The starting design is a 71-residue minibinder that rests its first and third helices against a DUF1801 domain-containing protein from Nocardioides.

Target: MSPYTSVDEYVASFPTHVQIELQELRRAVRAAVPIAGERLRRGLPTFTTDGTDFLSVGVGEGHLRLEPLPRRADAELTDAMADFVEDDGLQLPLKKTPYALVGRVAARLATEAGAAPLH

Starting design: MSKSEKARERGRDILWKAEDEYGSGELSDAGAKDMRAYVEKYKDDPDQAFIVKKFREHLANYEALKAAKGQ

The predicted pose of the binder on its target:
């Protein structure tokens, strides 16, 4: 990936309180998947590892939407996600976003996409 | 929670409280006071630079609106 201004432009298009949350989400994903790149795919910020998309982020009314769900999550991660699952993704509250959960989900998705271990 | 994470959480709380008080309208005097204190505390902390920059922008608008109304 490149640090294209496209993801930055997407973030900048929102009110300040949303921009701050999106920046914290990007920090949480990169902390969990240090090699992650970013790009826009179908108009949405999309995290990549070695050119493979593993997580897309959308902004809705009062929430952040993360897709897809991990195919194989252990019981602890499954329990942590349970209240936020809607269809094939996670609906996370924009206020008090659970960023520890974001990091765990991102790490699992990157692993499923064939990413190298964290470091 | 790290010291840096706590500082960012405080900044987000200030912004959300301000948003709850007036939606996306004018920043209240209380909101401005909170943002000013945050900026003073974290102006030299590069980990908080994004929030400090945004609060400075909100404060600039707040001061401009007060000047326009106070004349």
């Amino acid at each position: 990936m490149s640090p294209y201004t496209s993801v930055d432009e997407y973030v900048a298009s929102f009110p300040t309180h949303v921009q701050i949350e999106l920046q914290e989400l990007r920090r949480a994903v990169r902390a969990a998947v240090p090699i992650a790149g970013e790009r826009l795919r179908r108009g949405l910020p999309t995290f990549t590892t070695d050119g493979t998309d593993f997580l897309s982020v959308g902004v809705g009314e009062g929430h952040l939407r993360l897709e897809p769900l991990p195919r194989r999550a252990d019981a602890e991660l499954t329990d942590a996600m349970a209240d936020f699952v809607e269809d094939d993704g996670l609906q996370l509250p924009l206020k008090k976003t659970p960023y520890a959960l974001v990091g765990r989900v991102a790490a699992r998705l990157a692993t499923e996409a064939g990413a190298a271990p964290l470091h | 929670m790290s010291k840096s994470e706590k500082a960012r959480e405080r900044g987000r709380d200030i912004l959300w409280k301000a948003e709850d008080e007036y939606g996306s309208g004018e920043l209240s005097d209380a909101g401005a006071k909170d943002m000013r204190a945050y900026v003073e505390k974290y102006k030299d902390d590069p980990d908080q630079a994004f929030i400090v920059k945004k609060f400075r922008e909100h404060l600039a608008n707040y001061e401009a609106l007060k000047a326009a109304k106070g004349q």

The binder's Arg12, Leu15, Phe50 and Ile51 surround target Ile20. Its Arg8 and Arg12 pair with target glutamates, while its Trp16 and Asp20 reach a target loop at Lys95. All structures are computed, and each effect on binding is judged from a prediction model's assessment of the interface rather than measured. Each candidate mutates the best design so far, the incumbent, and its mutations carry forward only if it takes that place.

## Candidate 1

E5D/I51L alters binder Glu5, which has no steady target contact, and Ile51, which touches target Ile20. The candidate scores below the start. Leu51 still meets Ile20, but neighboring contacts with target Gln19, Gln23 and Glu24 are lost, suggesting a shifted fit.

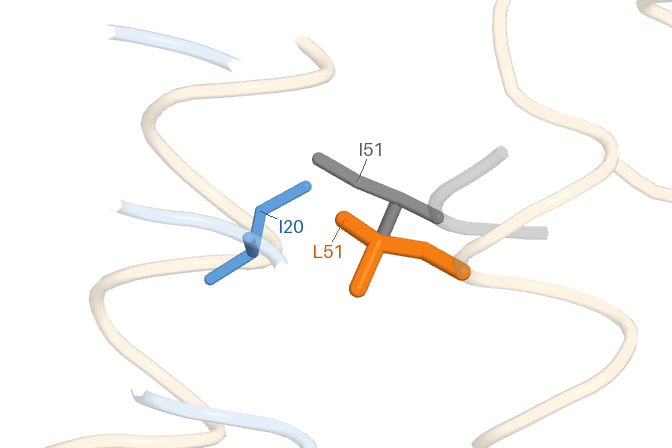
I51L beside target Ile20, with the old side chain gray, the new one orange and target residues blue. The close-ups each come from a single predicted structure, whose polar contacts are dashed; the description keeps to bonds found in a majority of the models.

## Candidate 2

W16H replaces the tryptophan that lies against target His17, Leu94 and Lys95 and hydrogen-bonds to Glu21. The result is a predicted loss. Histidine keeps all these partners, so its smaller ring may simply cover them less well.

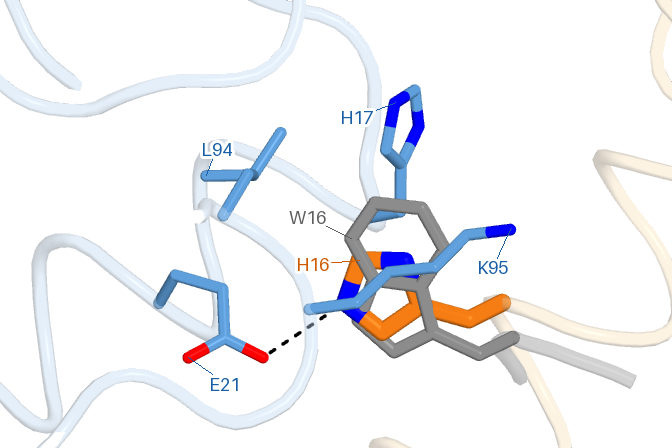
W16H among target His17, Glu21, Leu94 and Lys95.

## Candidate 3

R12W/H58L changes the arginine that touches target Ile20 and forms salt bridges with Glu21 and Glu24, and the histidine against target Thr16. The calculation strongly disfavors the pair, and no reliable pose emerges. Lost charge pairing is a plausible cause, though either mutation could contribute.

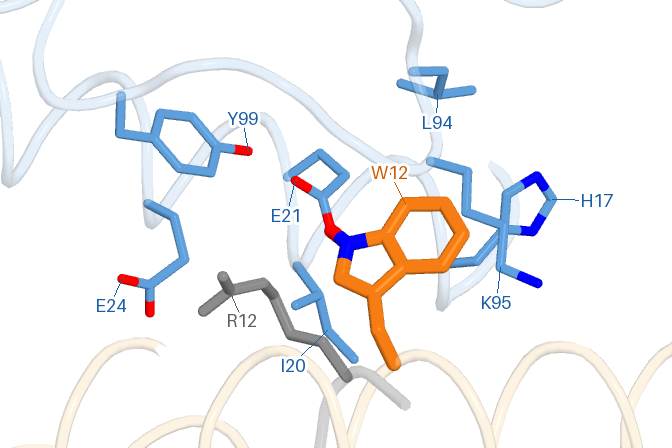
R12W near target Ile20, Glu21 and Glu24.

## Candidate 4

In R8G/E19P, the outgoing arginine pairs with target Glu24 and touches Arg27, while the glutamate leans on target His17. The predicted loss is large, and the binder cannot be placed confidently. Glycine and proline both tend to destabilize helices, so the first helix may suffer.

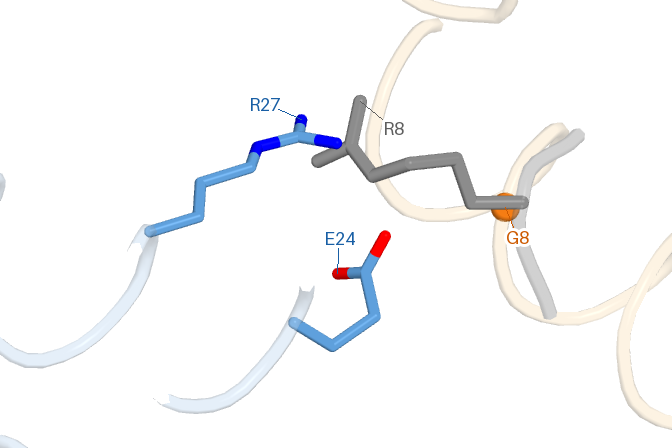
R8G opposite target Glu24 and Arg27.

## Candidate 5

D20E lengthens the side chain that forms a salt bridge with target Lys95. It scores above the start and becomes the incumbent. Glu20 keeps the bridge and also lies against the lysine, probably thanks to the reach of its extra methylene.

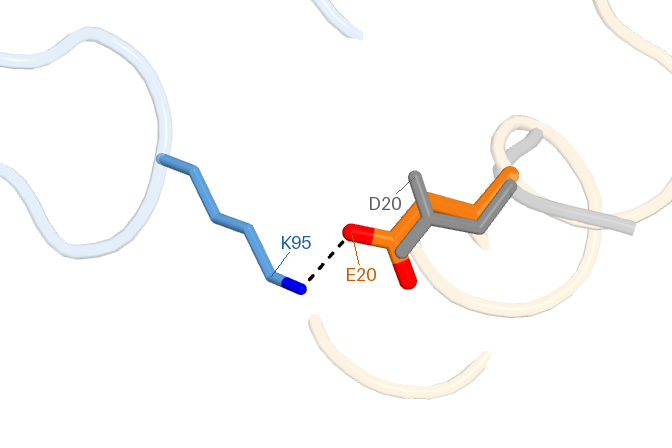
D20E beside target Lys95.

## Candidate 6

W16H/K54L shrinks the ring beside target His17 and replaces the lysine that touches target Thr16 and hydrogen-bonds to Gln19. Binding is predicted to weaken. Leu54 retains Thr16 but cannot make that bond, and binder Phe50 leaves target Ile20. Since W16H loses alone, the share due to K54L is unclear.

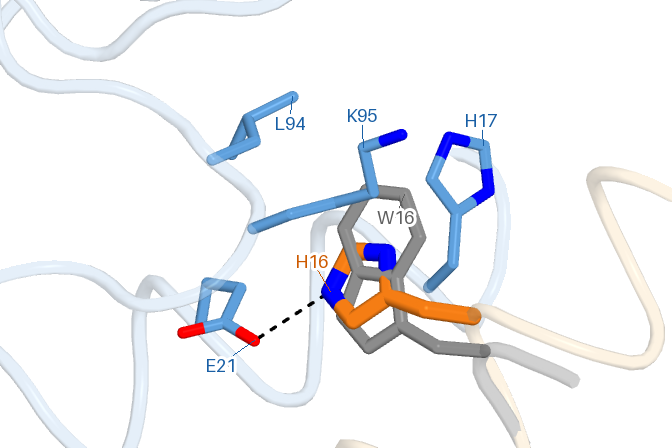
W16H with target His17, Glu21, Leu94 and Lys95.

## Candidate 7

L15D/E19Y exchanges the leucine against target Thr16, His17 and Ile20, and the glutamate against His17. A large predicted gain makes this the incumbent. Asp15 keeps His17 and Ile20, and Tyr19 rests on His17. Elsewhere, binder Arg12 reaches target Tyr99, and binder Asp47 gains a backbone hydrogen bond with target Arg27. An aromatic ring may suit the histidine, but neither mutation is tested alone.

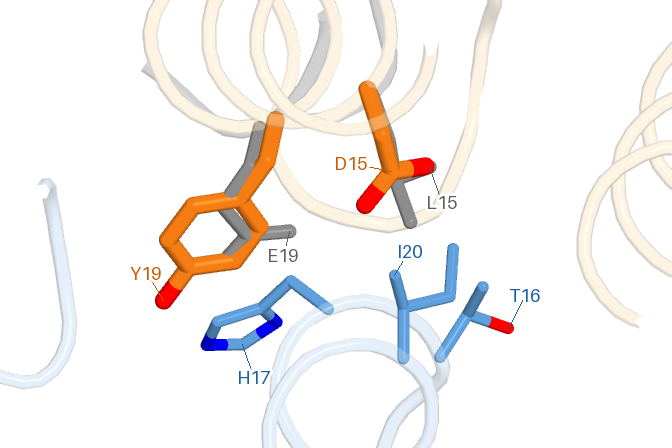
L15D/E19Y facing target Thr16, His17 and Ile20.

## Candidate 8

Y19V/H58E replaces the rings touching target His17 and Thr16, respectively. The candidate scores below the incumbent. Both contacts persist and Glu58 adds a hydrogen bond to Thr16, but binder Asp13 loses a salt bridge to target Lys96. The new bond may not compensate for the lost bulk.

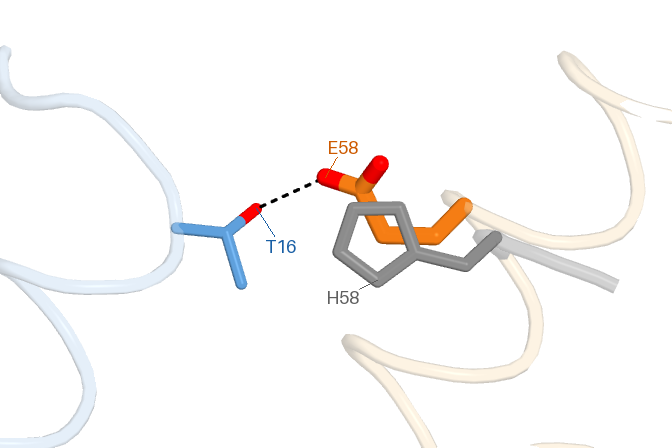
H58E beside target Thr16.

## Candidate 9

R12K/Y19V changes the arginine bridging target Glu21 and Glu24 and the tyrosine on target His17. It scores far below the incumbent, with no dependable pose. Keeping a positive charge is evidently insufficient here, although the pair does not separate the causes.

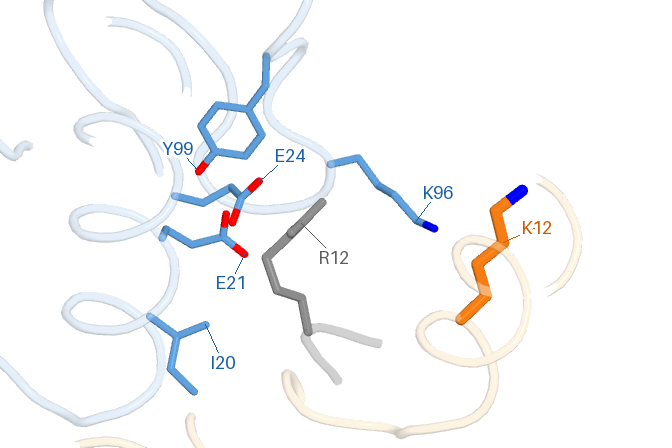
R12K, laid onto the earlier design's pose, near target Ile20, Glu21 and Glu24.

## Candidate 10

R12K alone alters that same arginine, which also touches target Ile20 and Tyr99. Binding is predicted to weaken sharply, and the pose is again uncertain. This mutation is therefore enough for a large loss. Arginine's broad guanidinium group probably engages the target's glutamates in a way that lysine's amine cannot.

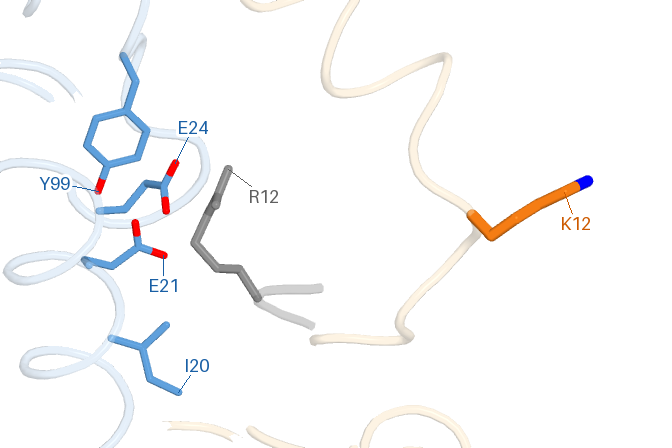
R12K, superimposed on the earlier design's pose, with target Ile20, Glu21, Glu24 and Tyr99.

## Candidate 11

I51L by itself moves the branch point of a side chain touching target Ile20. The calculation disfavors it. Leucine keeps the contact and is similarly hydrophobic, which suggests that shape matters here.

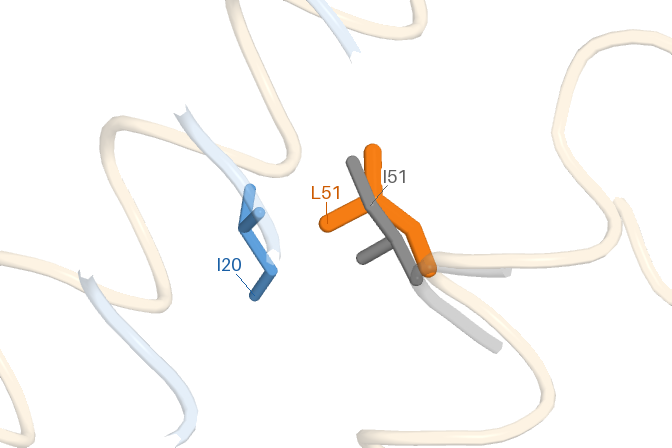
I51L against target Ile20.

## Candidate 12

Y19V/A67K replaces the tyrosine on target His17 and an alanine with no steady target contact. A large predicted loss follows. Val19 still touches His17, and Lys67 finds no lasting partner. The missing ring is the likelier cause, but candidate 8 loses less with the same valine, so the accompanying mutations may matter.

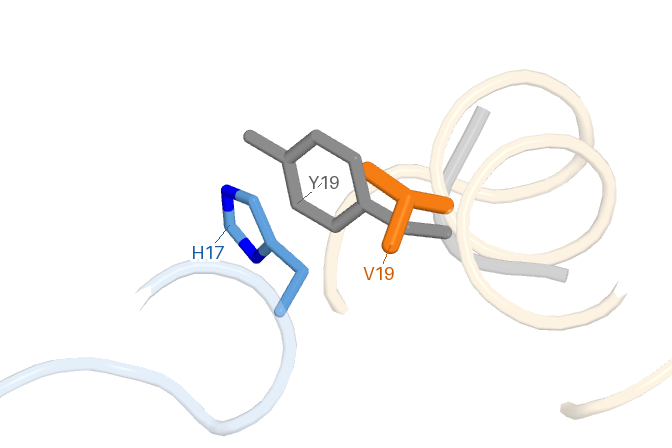
Y19V beside target His17.

## Candidate 13

D15I/S24P changes the aspartate against target His17 and Ile20 and a loop serine with no steady target contact. The calculation favors the pair, which becomes the incumbent. Ile15 adds target Thr16, Pro24 meets target Pro15, and binder His58 hydrogen-bonds to Thr16. Added nonpolar contact from either mutation may outweigh the loss of binder Arg12's contact with target Glu24 and Asp13's bridge to target Lys96.

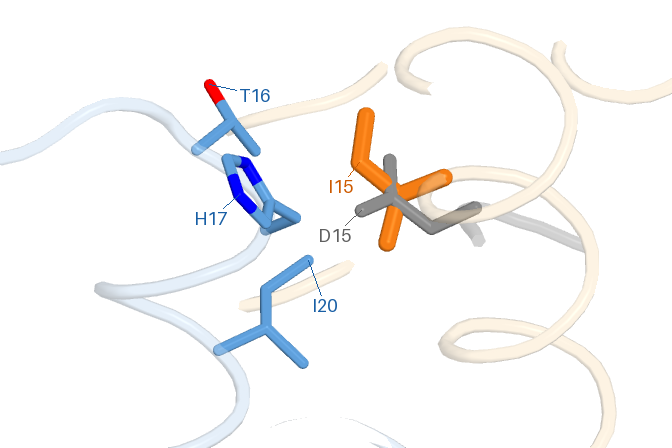
D15I among target Thr16, His17 and Ile20.

## Candidate 14

R12F/I15L replaces the arginine now engaging target Ile20 and Glu21, and the isoleucine across target Thr16, His17 and Ile20. It scores far below the incumbent and yields no trustworthy pose. Leu15 is tolerated in the start, so suspicion falls on phenylalanine, which cannot form a salt bridge.

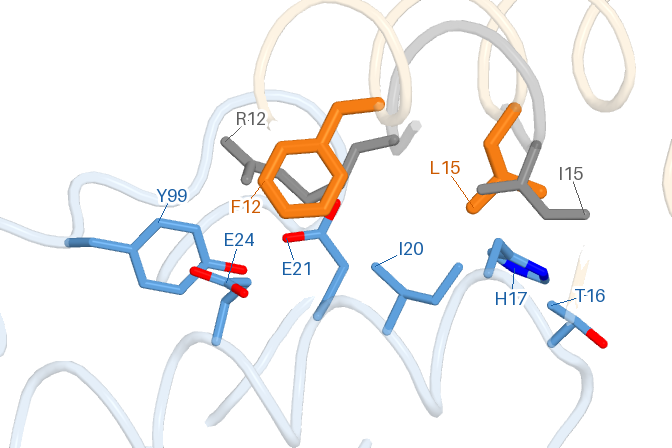
R12F/I15L near target Thr16, His17, Ile20 and Glu21.

## Candidate 15

Y19E/F50Q removes the tyrosine on target His17 and the phenylalanine spanning target Gln19, Ile20 and Gln23. The predicted loss is large. Binder Glu19 hydrogen-bonds to target His17 and the backbone of Thr16 and His17, but Gln50 retains only Gln23, and binder Asp47 loses its bond to target Arg27. The new polar contacts seem a poor exchange for aromatic packing.

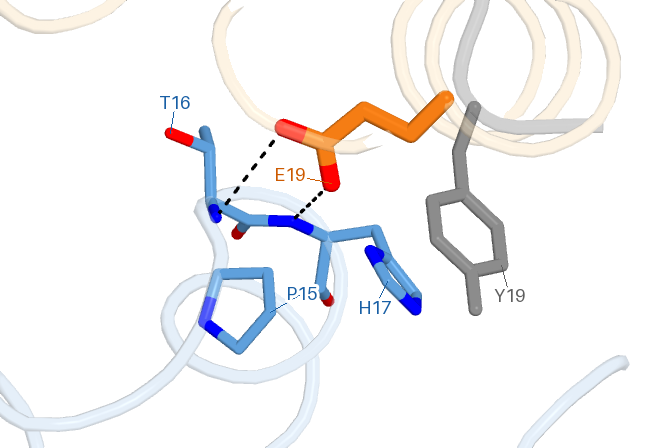
Y19E facing target Pro15, Thr16 and His17.

## Candidate 16

W16K/I51F alters the tryptophan against target His17, Glu21, Leu94 and Lys95, and the isoleucine on target Ile20. The pair is strongly disfavored by the calculation, leaving the pose unresolved. Lysine may be repelled by Lys95, or phenylalanine may crowd Ile20.

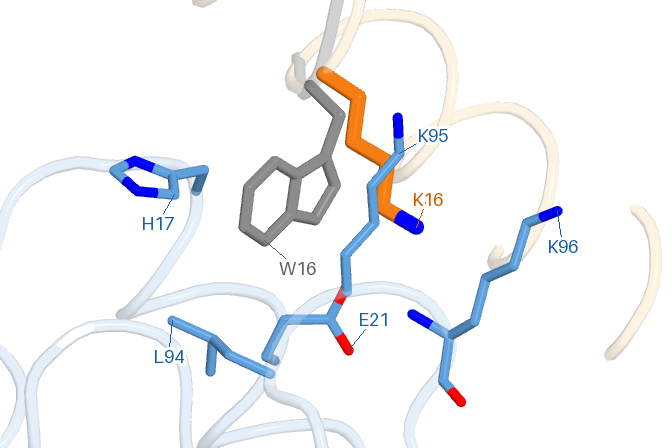
W16K, laid onto the earlier design's pose, near target His17, Glu21, Leu94 and Lys95.

## Candidate 17

R12N/I15Q puts amides in place of the arginine paired with target Glu21 and the isoleucine on target Thr16, His17 and Ile20. Binding is predicted to weaken greatly, and no convincing placement results. Since position 15 has tolerated polar aspartate, the short, neutral Asn12 is the likelier cause.

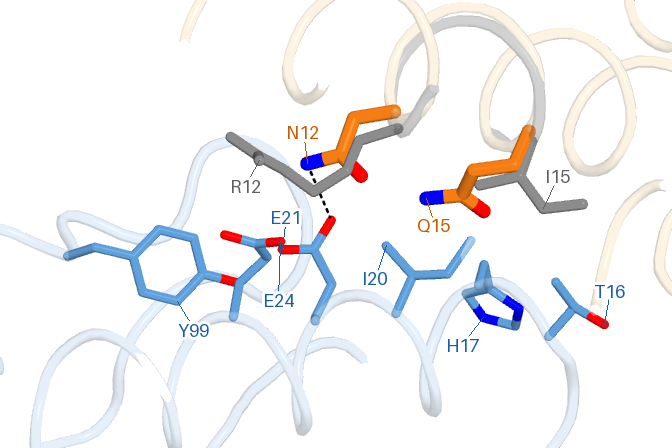
R12N/I15Q opposite target Thr16, His17, Ile20 and Glu21.

## Candidate 18

Y19R/E20L changes the tyrosine on target His17 and the glutamate paired with target Lys95. This brings a predicted loss. Arg19 touches and hydrogen-bonds to His17, but Leu20 only grazes Lys95, and links to target Pro15 and Gln19 drop away. The missing salt bridge probably contributes.

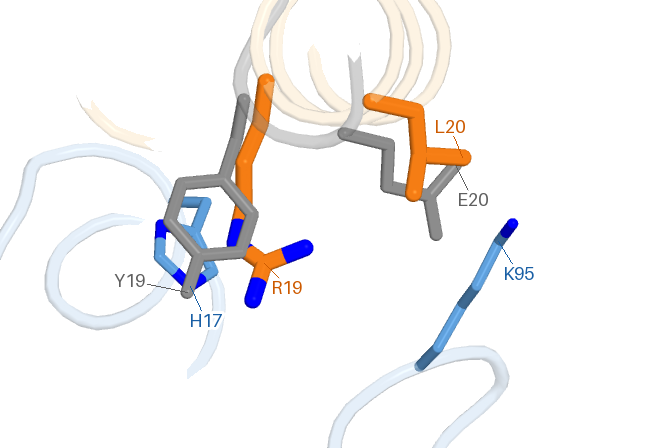
Y19R/E20L beside target His17 and Lys95.

## Candidate 19

R12N/F50W replaces the arginine on target Ile20 and Glu21 and the phenylalanine on target Gln19, Ile20 and Gln23. It scores far below the incumbent. Both new residues preserve the packing partners, but the Glu21 salt bridge disappears, along with links to target Pro15 and Arg27. This fits a need for arginine, though the bulkier Trp50 may also cost something.

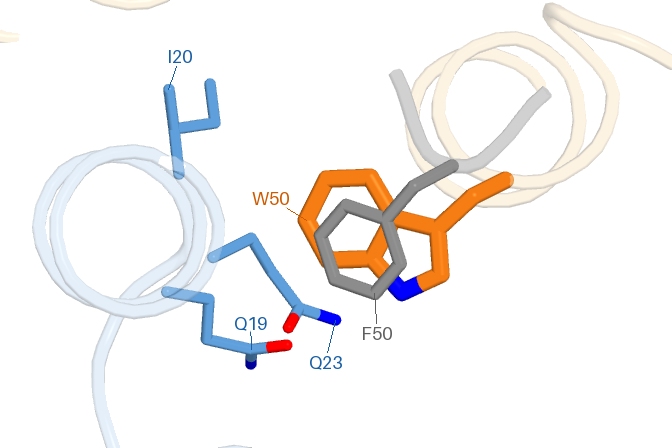
F50W against target Gln19, Ile20 and Gln23.

## What the target wants

The best design is candidate 13, which carries L15I/E19Y/D20E/S24P relative to the start. It scores far above the start and has a confidently predicted interface.

Final design: MSKSEKARERGRDIIWKAYEEYGPGELSDAGAKDMRAYVEKYKDDPDQAFIVKKFREHLANYEALKAAKGQ

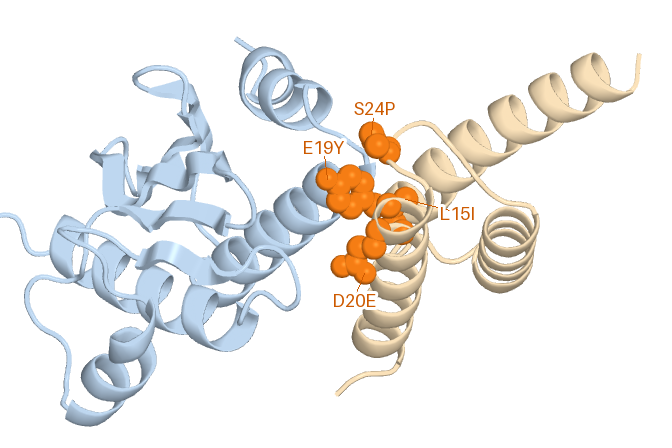
The final complex, with the target pale blue, the binder pale orange and side chains that differ from the start as orange spheres.

The predictions favor nonpolar packing around target Ile20, supplied by binder Ile15, Phe50 and Ile51, although position 15 also accommodates aspartate. They favor large aromatics at binder positions 16 and 19 against target His17, arginine at 12 facing target Glu21, and glutamate at 20 reaching target Lys95. Single mutations support Arg12, Trp16, Glu20 and Ile51; the other preferences are inferred from pairs. Binder Arg8, Pro24, Asp47, Lys54 and His58 complete the interface.

The calculations argue most consistently against replacing binder Arg12, even with lysine. They also discourage giving up the aromatic rings, swapping Ile51 for leucine, and placing glycine and proline together in the first helix.